# Mutating a nanobody against a MerR family regulator

The target is a MerR family transcriptional regulator from Staphylococcus.

Target sequence: MRIEEVSKKFDIPKSQIRYYEKIGLLYVPRDLNDYRNFDERSIIDLKMIIDLKSLDIDLSDIKYILELFHKTTNRTCNANSTEYIDKVIQKKE

Starting nanobody, numbered sequentially rather than by an antibody scheme: QVQLVESGGGLVQAGGSLRLSCAASGYVSSIALIGWFRQAPGKEREGVAAMFTGIDYTLYADSVKGRFTISRDKGKNTVYLQMDSLKPEDTATYYCAAFPARGHTDHAMQWGQGTQVTVSS

Predicted starting complex, target first:
């Protein structure tokens, strides 16, 4: 699925989805043209993030819970994601 | 802090059933998630089933969907894991754990001591 389709399906701004990627909370595969191509795993992860956010759970906690339930995802694409999330959350306070 | 005490583990034959119990005490009003996790020898700890407070929503690992059921007794702060159709690969130490609803600087999971589940073929 493309980011536009996902944004409509879950009623969430594209900018918020990009933010989740930027802070390492979400990994979305790219196709050969460098467009986001949401696979089944990325959709499951996004849905879990949205549900957890509805409970007012911090983004760093959401990341930790996702790791425990989906086993270790491929983290080579964003090796410092936990550190980045902490910096972003601290800046917002 | 939350104290978590697991019970109900044991030895069972493949195809059998067990029910695990987790009694939560202490500062239980701060819990955002409570559930069951497991670690088999030589493997990483993984989520099994969890419930979120504030909404009636549950998570299951794909490997246990349709076989395990998480539930809770809201009056007693007790969480159960009904495990049916058990397989040898379900053999692990099962931990009850709670995750607090709080700031990111103290996001520490509270773990129980664990209870052993052994499924023989």
């Amino acid at each position: 699925m493309r980011i536009e389709e996902v944004s409509k399906k879950f009623d969430i701004p594209k900018s918020q989805i990009r933010y989740y990627e930027k802070i390492g909370l979400l990994y979305v595969p790219r196709d050969l043209n460098d467009y986001r191509n949401f696979d089944e795993r990325s959709i499951i992860d996004l849905k879990m993030i949205i549900d957890l956010k509805s409970l007012d759970i911090d983004l760093s906690d959401i990341k930790y819970i996702l790791e425990l339930f989906h086993k270790t995802t491929n983290r080579t694409c964003n090796a410092n994601s936990t550190e980045y999330i902490d910096k972003v959350i601290q800046k917002k306070e | 802090q939350v104290q978590l005490v697991e019970s109900g583990g044991g030895l069972v034959q493949a195809g059998g059933s067990l029910r695990l119990s987790c009694a939560a005490s202490g500062y239980v009003s701060s819990i955002a998630l409570i559930g069951w996790f497991r670690q088999a020898p030589g493997k990483e700890r993984e989520g099994v089933a969890a419930m979120f407070t504030g909404i009636d929503y549950t998570l299951y690992a794909d490997s246990v969907k349709g076989r395990f059921t998480i539930s809770r007794d809201k009056g007693k702060n007790t969480v159960y894991l009904q495990m049916d159709s058990l397989k040898p690969e379900d053999t692990a130490t099962y931990y009850c754990a709670a995750f607090p609803a709080r700031g990111h600087t103290d996001h520490a999971m509270q773990w129980g001591q664990g209870t052993q589940v052994t499924v023989s073929s």

All structures and binding changes here are computed, not measured.

## 1. Positions 33 and 102

The first mutant changes binder Leu33 to Phe and Arg102 to Glu. Leu33 rests against target Ile65, and Arg102 grazes target Asp58. Placed in the starting design, our reference until a mutant beats it, the pair shifts predicted binding unfavorably. No reliable pose emerges, though Glu102 may be repelled by that aspartate.

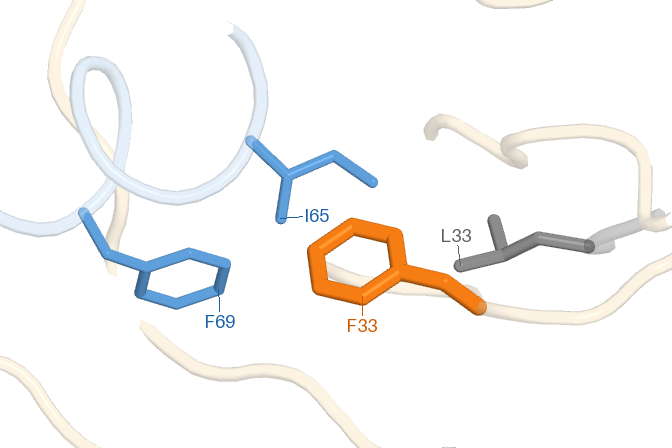
Leu33 to Phe near target Ile65 and Phe69, with the old side chain gray, the new one orange and target residues blue. Dashes in these pictures mark polar contacts in a single prediction; only those that persist from model to model count as bonds in the text.

## 2. Positions 54 and 103

Gly54 to Val and Gly103 to Tyr replace glycines that lightly touch the target, the first at Leu55 and the second at Asp58 and Asp61. This mutant shows a computed loss in affinity. Its placement is uncertain, so contacts cannot say why.

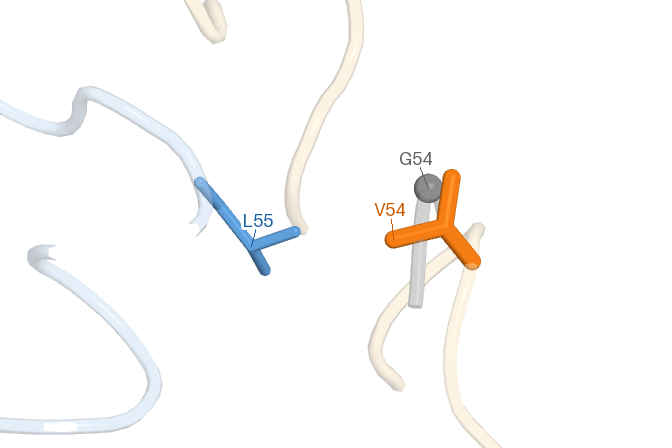
Gly54 to Val beside target Leu55.

## 3. Positions 54, 57, 59 and 99

The mutations are Gly54 to Ala, Tyr57 to Leu, Leu59 to Tyr and Phe99 to Tyr. On the target, Gly54 skims Leu55, Tyr57 meets Asp51, Leu59 covers Met48 and Phe69, and Phe99 lies against Asp61 and Ile65. Here is what they do: they keep predicted affinity about the same, and the reference stays. Without a dependable pose, tolerance cannot be told from cancelling effects.

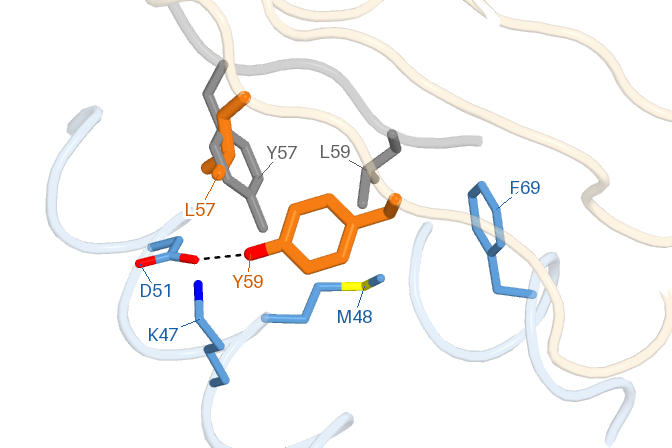
Leu59 to Tyr and Tyr57 to Leu near target Lys47, Met48, Asp51 and Phe69.

## 4. Positions 53, 55 and 108

Binder Ile55 leans on target Leu55, which Thr53 only brushes, while Ala108 has no steady contact. Changing Thr53 to Ser, Ile55 to Asp and Ala108 to Gly is expected to leave a roughly equal binder, and the reference stands. The new contacts are unresolved, but Ile55 appears dispensable.

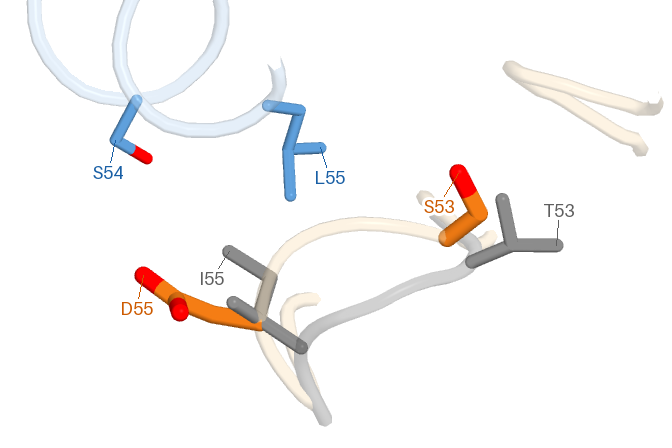
Ile55 to Asp and Thr53 to Ser, overlaid on the reference pose by target Ser54 and Leu55.

## 5. Positions 32, 99 and 104

Next come Ala32 to Ile, Phe99 to Ile and His104 to Leu. Ala32 contacts target Ile57, Phe99 contacts target Asp61 and Ile65, and His104 has no regular partner. Our model suggests that the set hinders recognition. The geometry is unsettled, but crowding at 32 or losing the ring at 99 could be responsible.

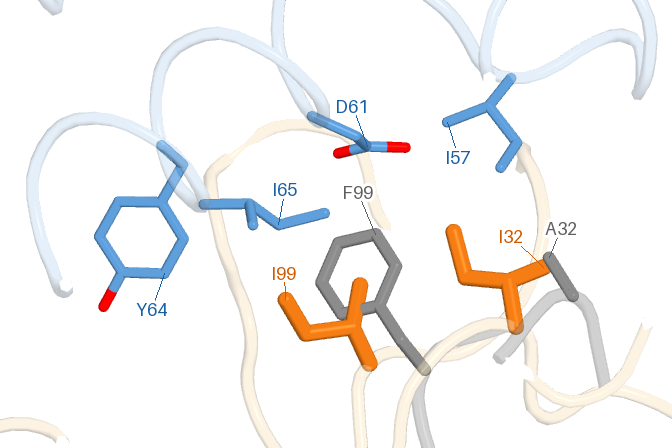
Phe99 to Ile and Ala32 to Ile near target Ile57, Asp61, Tyr64 and Ile65.

## 6. Positions 33 and 52

Leu33 to Phe now accompanies Phe52 to Tyr. Leu33 touches target Ile65, and Phe52 sits against target Leu52 and Leu55. Predicted binding roughly stays put, as does the reference. No pose is trustworthy, but this result hints that Glu102 contributes to mutant 1's loss.

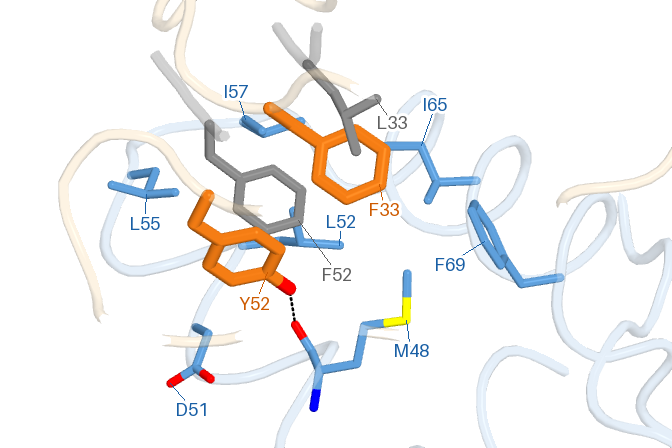
Phe52 to Tyr and Leu33 to Phe among target Leu52, Leu55, Ile65 and Phe69.

## 7. Positions 33, 59, 102 and 103

This mutant combines Leu33 to Ile, Leu59 to Tyr, Arg102 to His and Gly103 to Asp. The leucines cover target Ile65, Met48 and Phe69, while the other two skirt target Asp58 and Asp61. In the reference, these mutations shift modelled binding unfavorably. Their contacts are unknown, though Asp103 plausibly suits its acidic neighbors poorly.

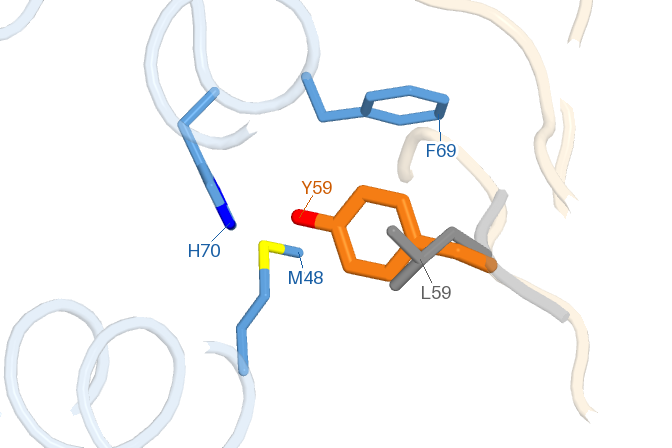
Leu59 to Tyr, overlaid on the reference pose by target Met48, Phe69 and His70.

## 8. Positions 33 and 59

Leu33 to Lys and Leu59 to Lys alter the side chains facing target Ile65, Met48 and Phe69. The prediction is a loss in affinity. There is no firm pose, but burying charges against these nonpolar residues would probably be costly.

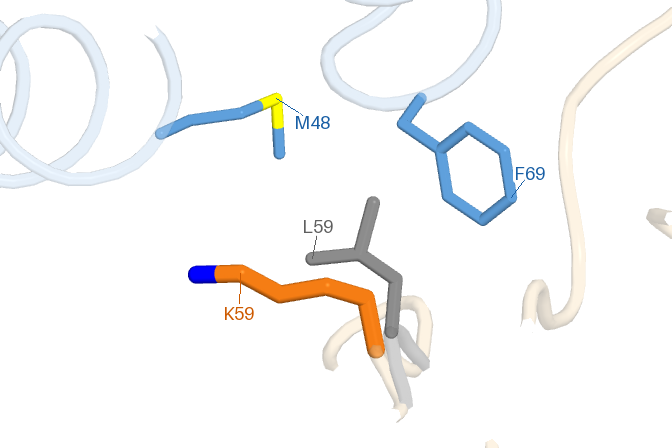
Leu59 to Lys, overlaid on the reference pose by target Met48 and Phe69.

## 9. Positions 50 and 102

Binder Ala50 sits against target Phe69, and Arg102 just reaches target Asp58. Here is what Ala50 to Val and Arg102 to Tyr do: they lower computed affinity. Valine may crowd the phenylalanine, or the positive charge may be missed; no reliable structure decides the matter.

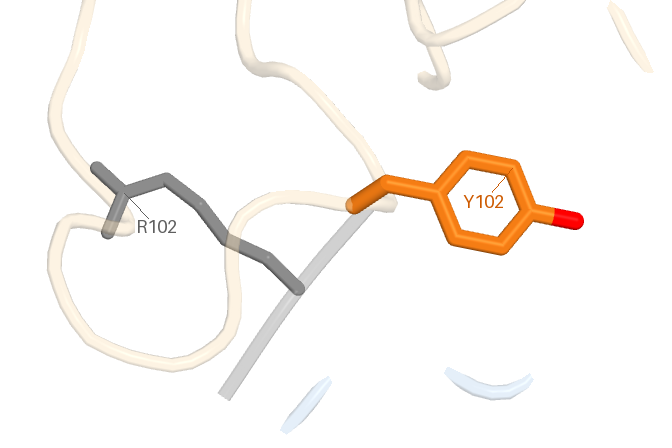
Arg102 to Tyr, overlaid on the reference pose, with no target residue near enough to draw.

## 10. Positions 52, 54, 102 and 103

Take Phe52 to Gly, Gly54 to Leu, Arg102 to Ile and Gly103 to Ser. Phe52 covers target Leu52 and Leu55, and the others graze target Leu55, Asp58 or Asp61. Swapping these in leaves an about equally good predicted binder, so the reference holds. Although the pose is unclear, the ring at 52 seems inessential.

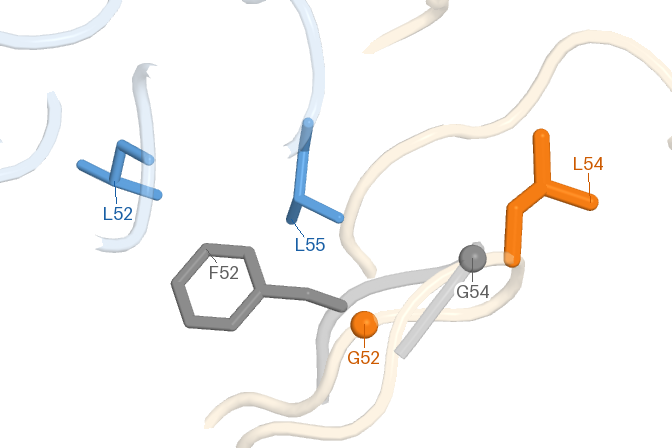
Phe52 to Gly and Gly54 to Leu, overlaid on the reference pose by target Leu52 and Leu55.

## 11. Positions 52, 99 and 103

Now consider Phe52 to Thr, Phe99 to Trp and Gly103 to Arg. On the target, Phe52 meets Leu52 and Leu55, Phe99 meets Asp61 and Ile65, and Gly103 brushes Asp58 and Asp61. Our model suggests that the trio enhances recognition, making this the new reference.

The pose shifts. Trp99 spreads across target Asp61, Tyr64, Ile65 and Leu68. Arg103 forms a salt bridge and a backbone hydrogen bond with target Asp56, and Thr52 retains contact with target Leu55. Binder Leu33, Arg45 and Arg102 gain packing against target Leu52, Leu68 and Asp58, respectively. The broader ring and complementary charge probably help, but neither is tested alone.

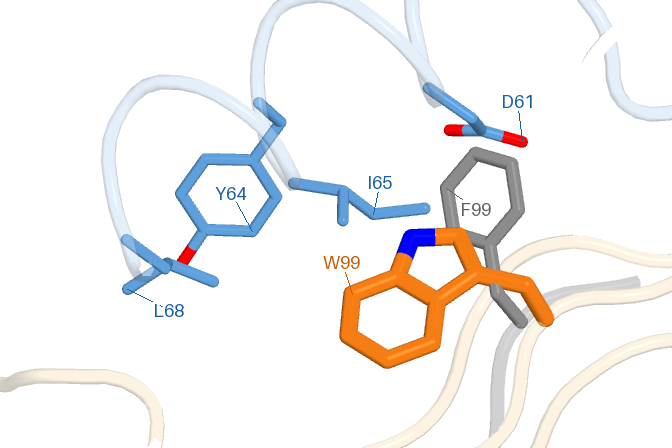
Phe99 to Trp by target Asp61, Tyr64, Ile65 and Leu68, with the old binder overlaid on the new pose.

## 12. Positions 32, 33, 57 and 103

The mutations are Ala32 to Leu, Leu33 to Pro, Tyr57 to Glu and Arg103 to Lys. On the target, Ala32 touches Ile57, Leu33 touches Leu52 and Ile65, Tyr57 meets Asp51, and Arg103 pairs with Asp56. Predicted binding goes down sharply. No convincing pose remains; proline may distort the binder's CDR1 loop, and glutamate may repel target Asp51.

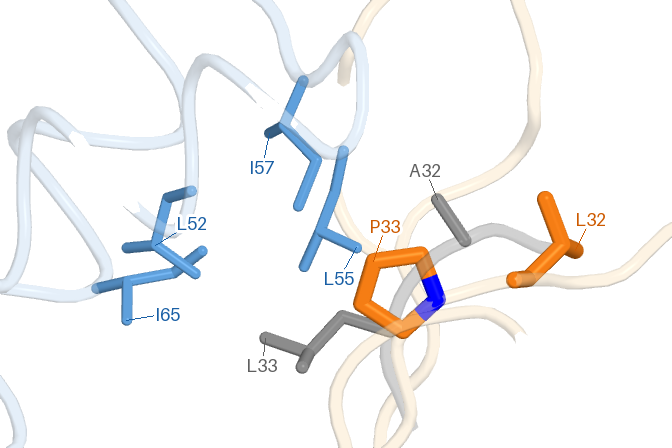
Leu33 to Pro and Ala32 to Leu, overlaid on the reference pose by target Leu52, Leu55, Ile57 and Ile65.

## 13. Positions 59 and 101

Binder Leu59 lies on target Met48 and Phe69, while Ala101 skims target Leu55 and Asp56. Leu59 to Ile and Ala101 to Ser, placed in the reference, shift computed binding favorably, and both carry forward.

Ile59 keeps the same partners, and Ser101 hydrogen-bonds to the backbone of target Leu55. Binder Arg102 trades packing on target Asp56 for a salt bridge with target Asp61, while Arg103 loses its backbone hydrogen bond. The new polar contacts may explain the gain, though isoleucine's shape could contribute.

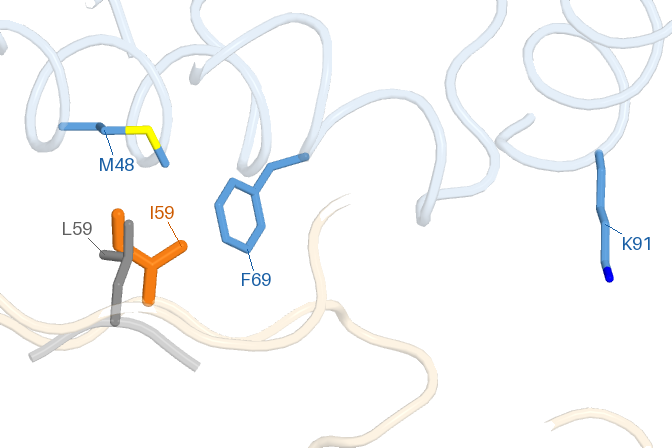
Leu59 to Ile near target Met48, Phe69 and Lys91.

## 14. Positions 55, 57 and 59

This mutant carries Ile55 to Asp, Tyr57 to Glu and Ile59 to Leu. On the target, Ile55 contacts Asp51 and Leu55, Tyr57 contacts Met48 and Asp51, and Ile59 contacts Met48 and Phe69. The modelled result is a loss in affinity.

Leu59 keeps those partners, Glu57 forms a salt bridge with target Lys47, and binder Ala32 reaches target Leu55. However, both new carboxylates lie near target Asp51, where repulsion probably outweighs the gains.

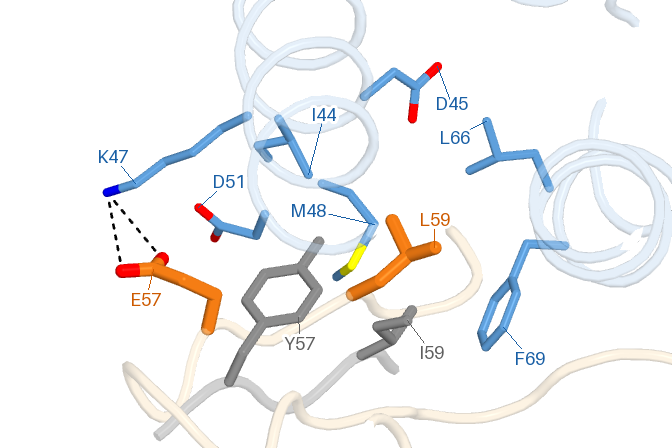
Tyr57 to Glu and Ile59 to Leu near target Lys47, Met48, Asp51 and Phe69.

## 15. Positions 32, 54, 101 and 102

Next are Ala32 to Asp, Gly54 to Phe, Ser101 to Met and Arg102 to Tyr. Ala32 touches target Ile57, and Gly54 grazes target Leu55, whose backbone hydrogen-bonds to Ser101. Arg102 shares a backbone hydrogen bond with target Asp56 and a salt bridge with target Asp61. Together, the mutations greatly lower predicted affinity. The pose is indeterminate, but likely costs include lost polar contacts and a charge beside target Ile57.

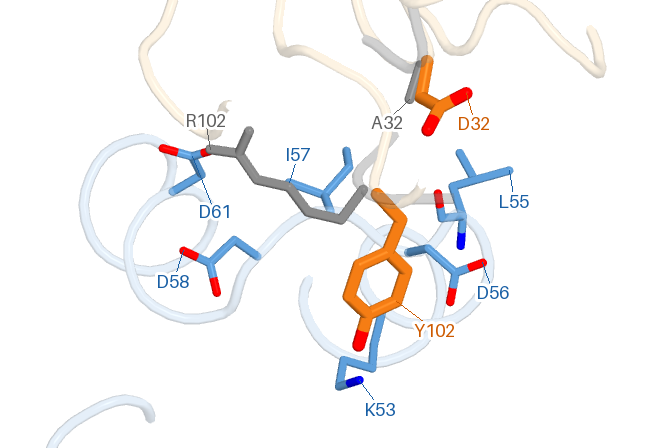
Arg102 to Tyr and Ala32 to Asp, overlaid on the reference pose by target Leu55, Asp56, Ile57, Asp58 and Asp61.

## 16. Positions 54, 55, 57 and 100

Consider Gly54 to Asn, Ile55 to Asp, Tyr57 to Ala and Pro100 to Arg. On the target, Gly54 brushes Leu55, Ile55 contacts Asp51 and Leu55, Tyr57 contacts Met48 and Asp51, and Pro100 skims Asp56 and Ile57. Swapping these in leaves a stronger predicted binder, which becomes the reference.

In a shifted pose, Asn54 lies against target Asp51 and Leu55 and hydrogen-bonds to target Ser54. Ala57 touches target Lys47, with which Asp55 forms a salt bridge despite nearby target Asp51. Arg100 only grazes target Ile57. Binder Thr52 leaves target Leu55 for Met48 and a hydrogen bond to Asp51, while binder Ala32 picks up that leucine. Ser101 and Arg102 lose their earlier hydrogen bonds to the target backbone.

Asp55 thus occurs in neutral, losing and winning mutants, suggesting that one acid is tolerated here while a second, at 57, may be too many.

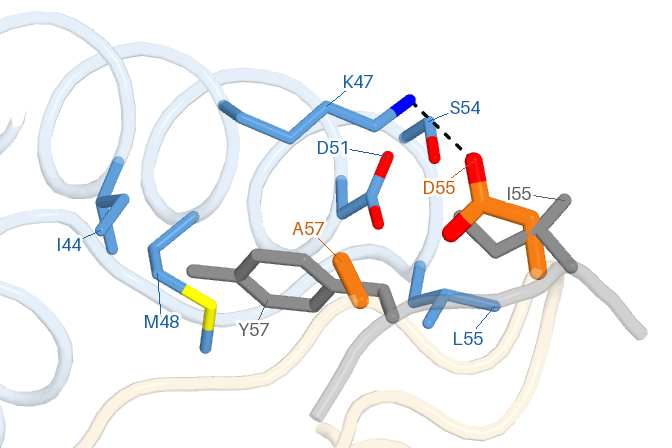
Tyr57 to Ala and Ile55 to Asp near target Lys47, Met48, Asp51, Ser54 and Leu55.

## What this target wants

Mutant 16 is the best design overall, predicted to bind far better than the start, with a confidently modelled interface. It carries Thr52, Asn54, Asp55, Ala57, Ile59, Trp99, Arg100, Ser101 and Arg103.

Final sequence: QVQLVESGGGLVQAGGSLRLSCAASGYVSSIALIGWFRQAPGKEREGVAAMTTNDDATIYADSVKGRFTISRDKGKNTVYLQMDSLKPEDTATYYCAAWRSRRHTDHAMQWGQGTQVTVSS

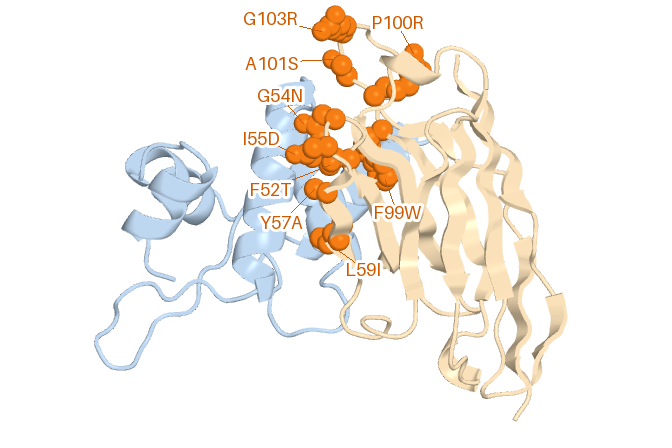
The final complex, with the target pale blue, the binder pale orange and side chains that differ from the start as orange spheres.

The predictions favor a nonpolar center. Binder Ala32 and Leu33 cover target Leu52, Leu55, Ile57 and Ile65. Binder Phe37, Ala50 and Ile59 surround target Phe69, and a broad aromatic at 99 spans target Asp61, Tyr64 and Ile65.

Around this center they favor small polar side chains at 52, 54 and 101, hydrogen-bonding to target Asp51, Ser54 and Asp56, and arginines at 102 and 103, pairing with target Asp61 and Asp56. Binder Glu44, Asp55 and Asp62 complement target Lys71, Lys47 and Arg41.

Because the mutations come in groups, single-position rules remain inferences. Still, the predictions argue against bulk at 32 or 50, charge at 32, 33 or 59, proline at 33, and paired acids beside target Asp51.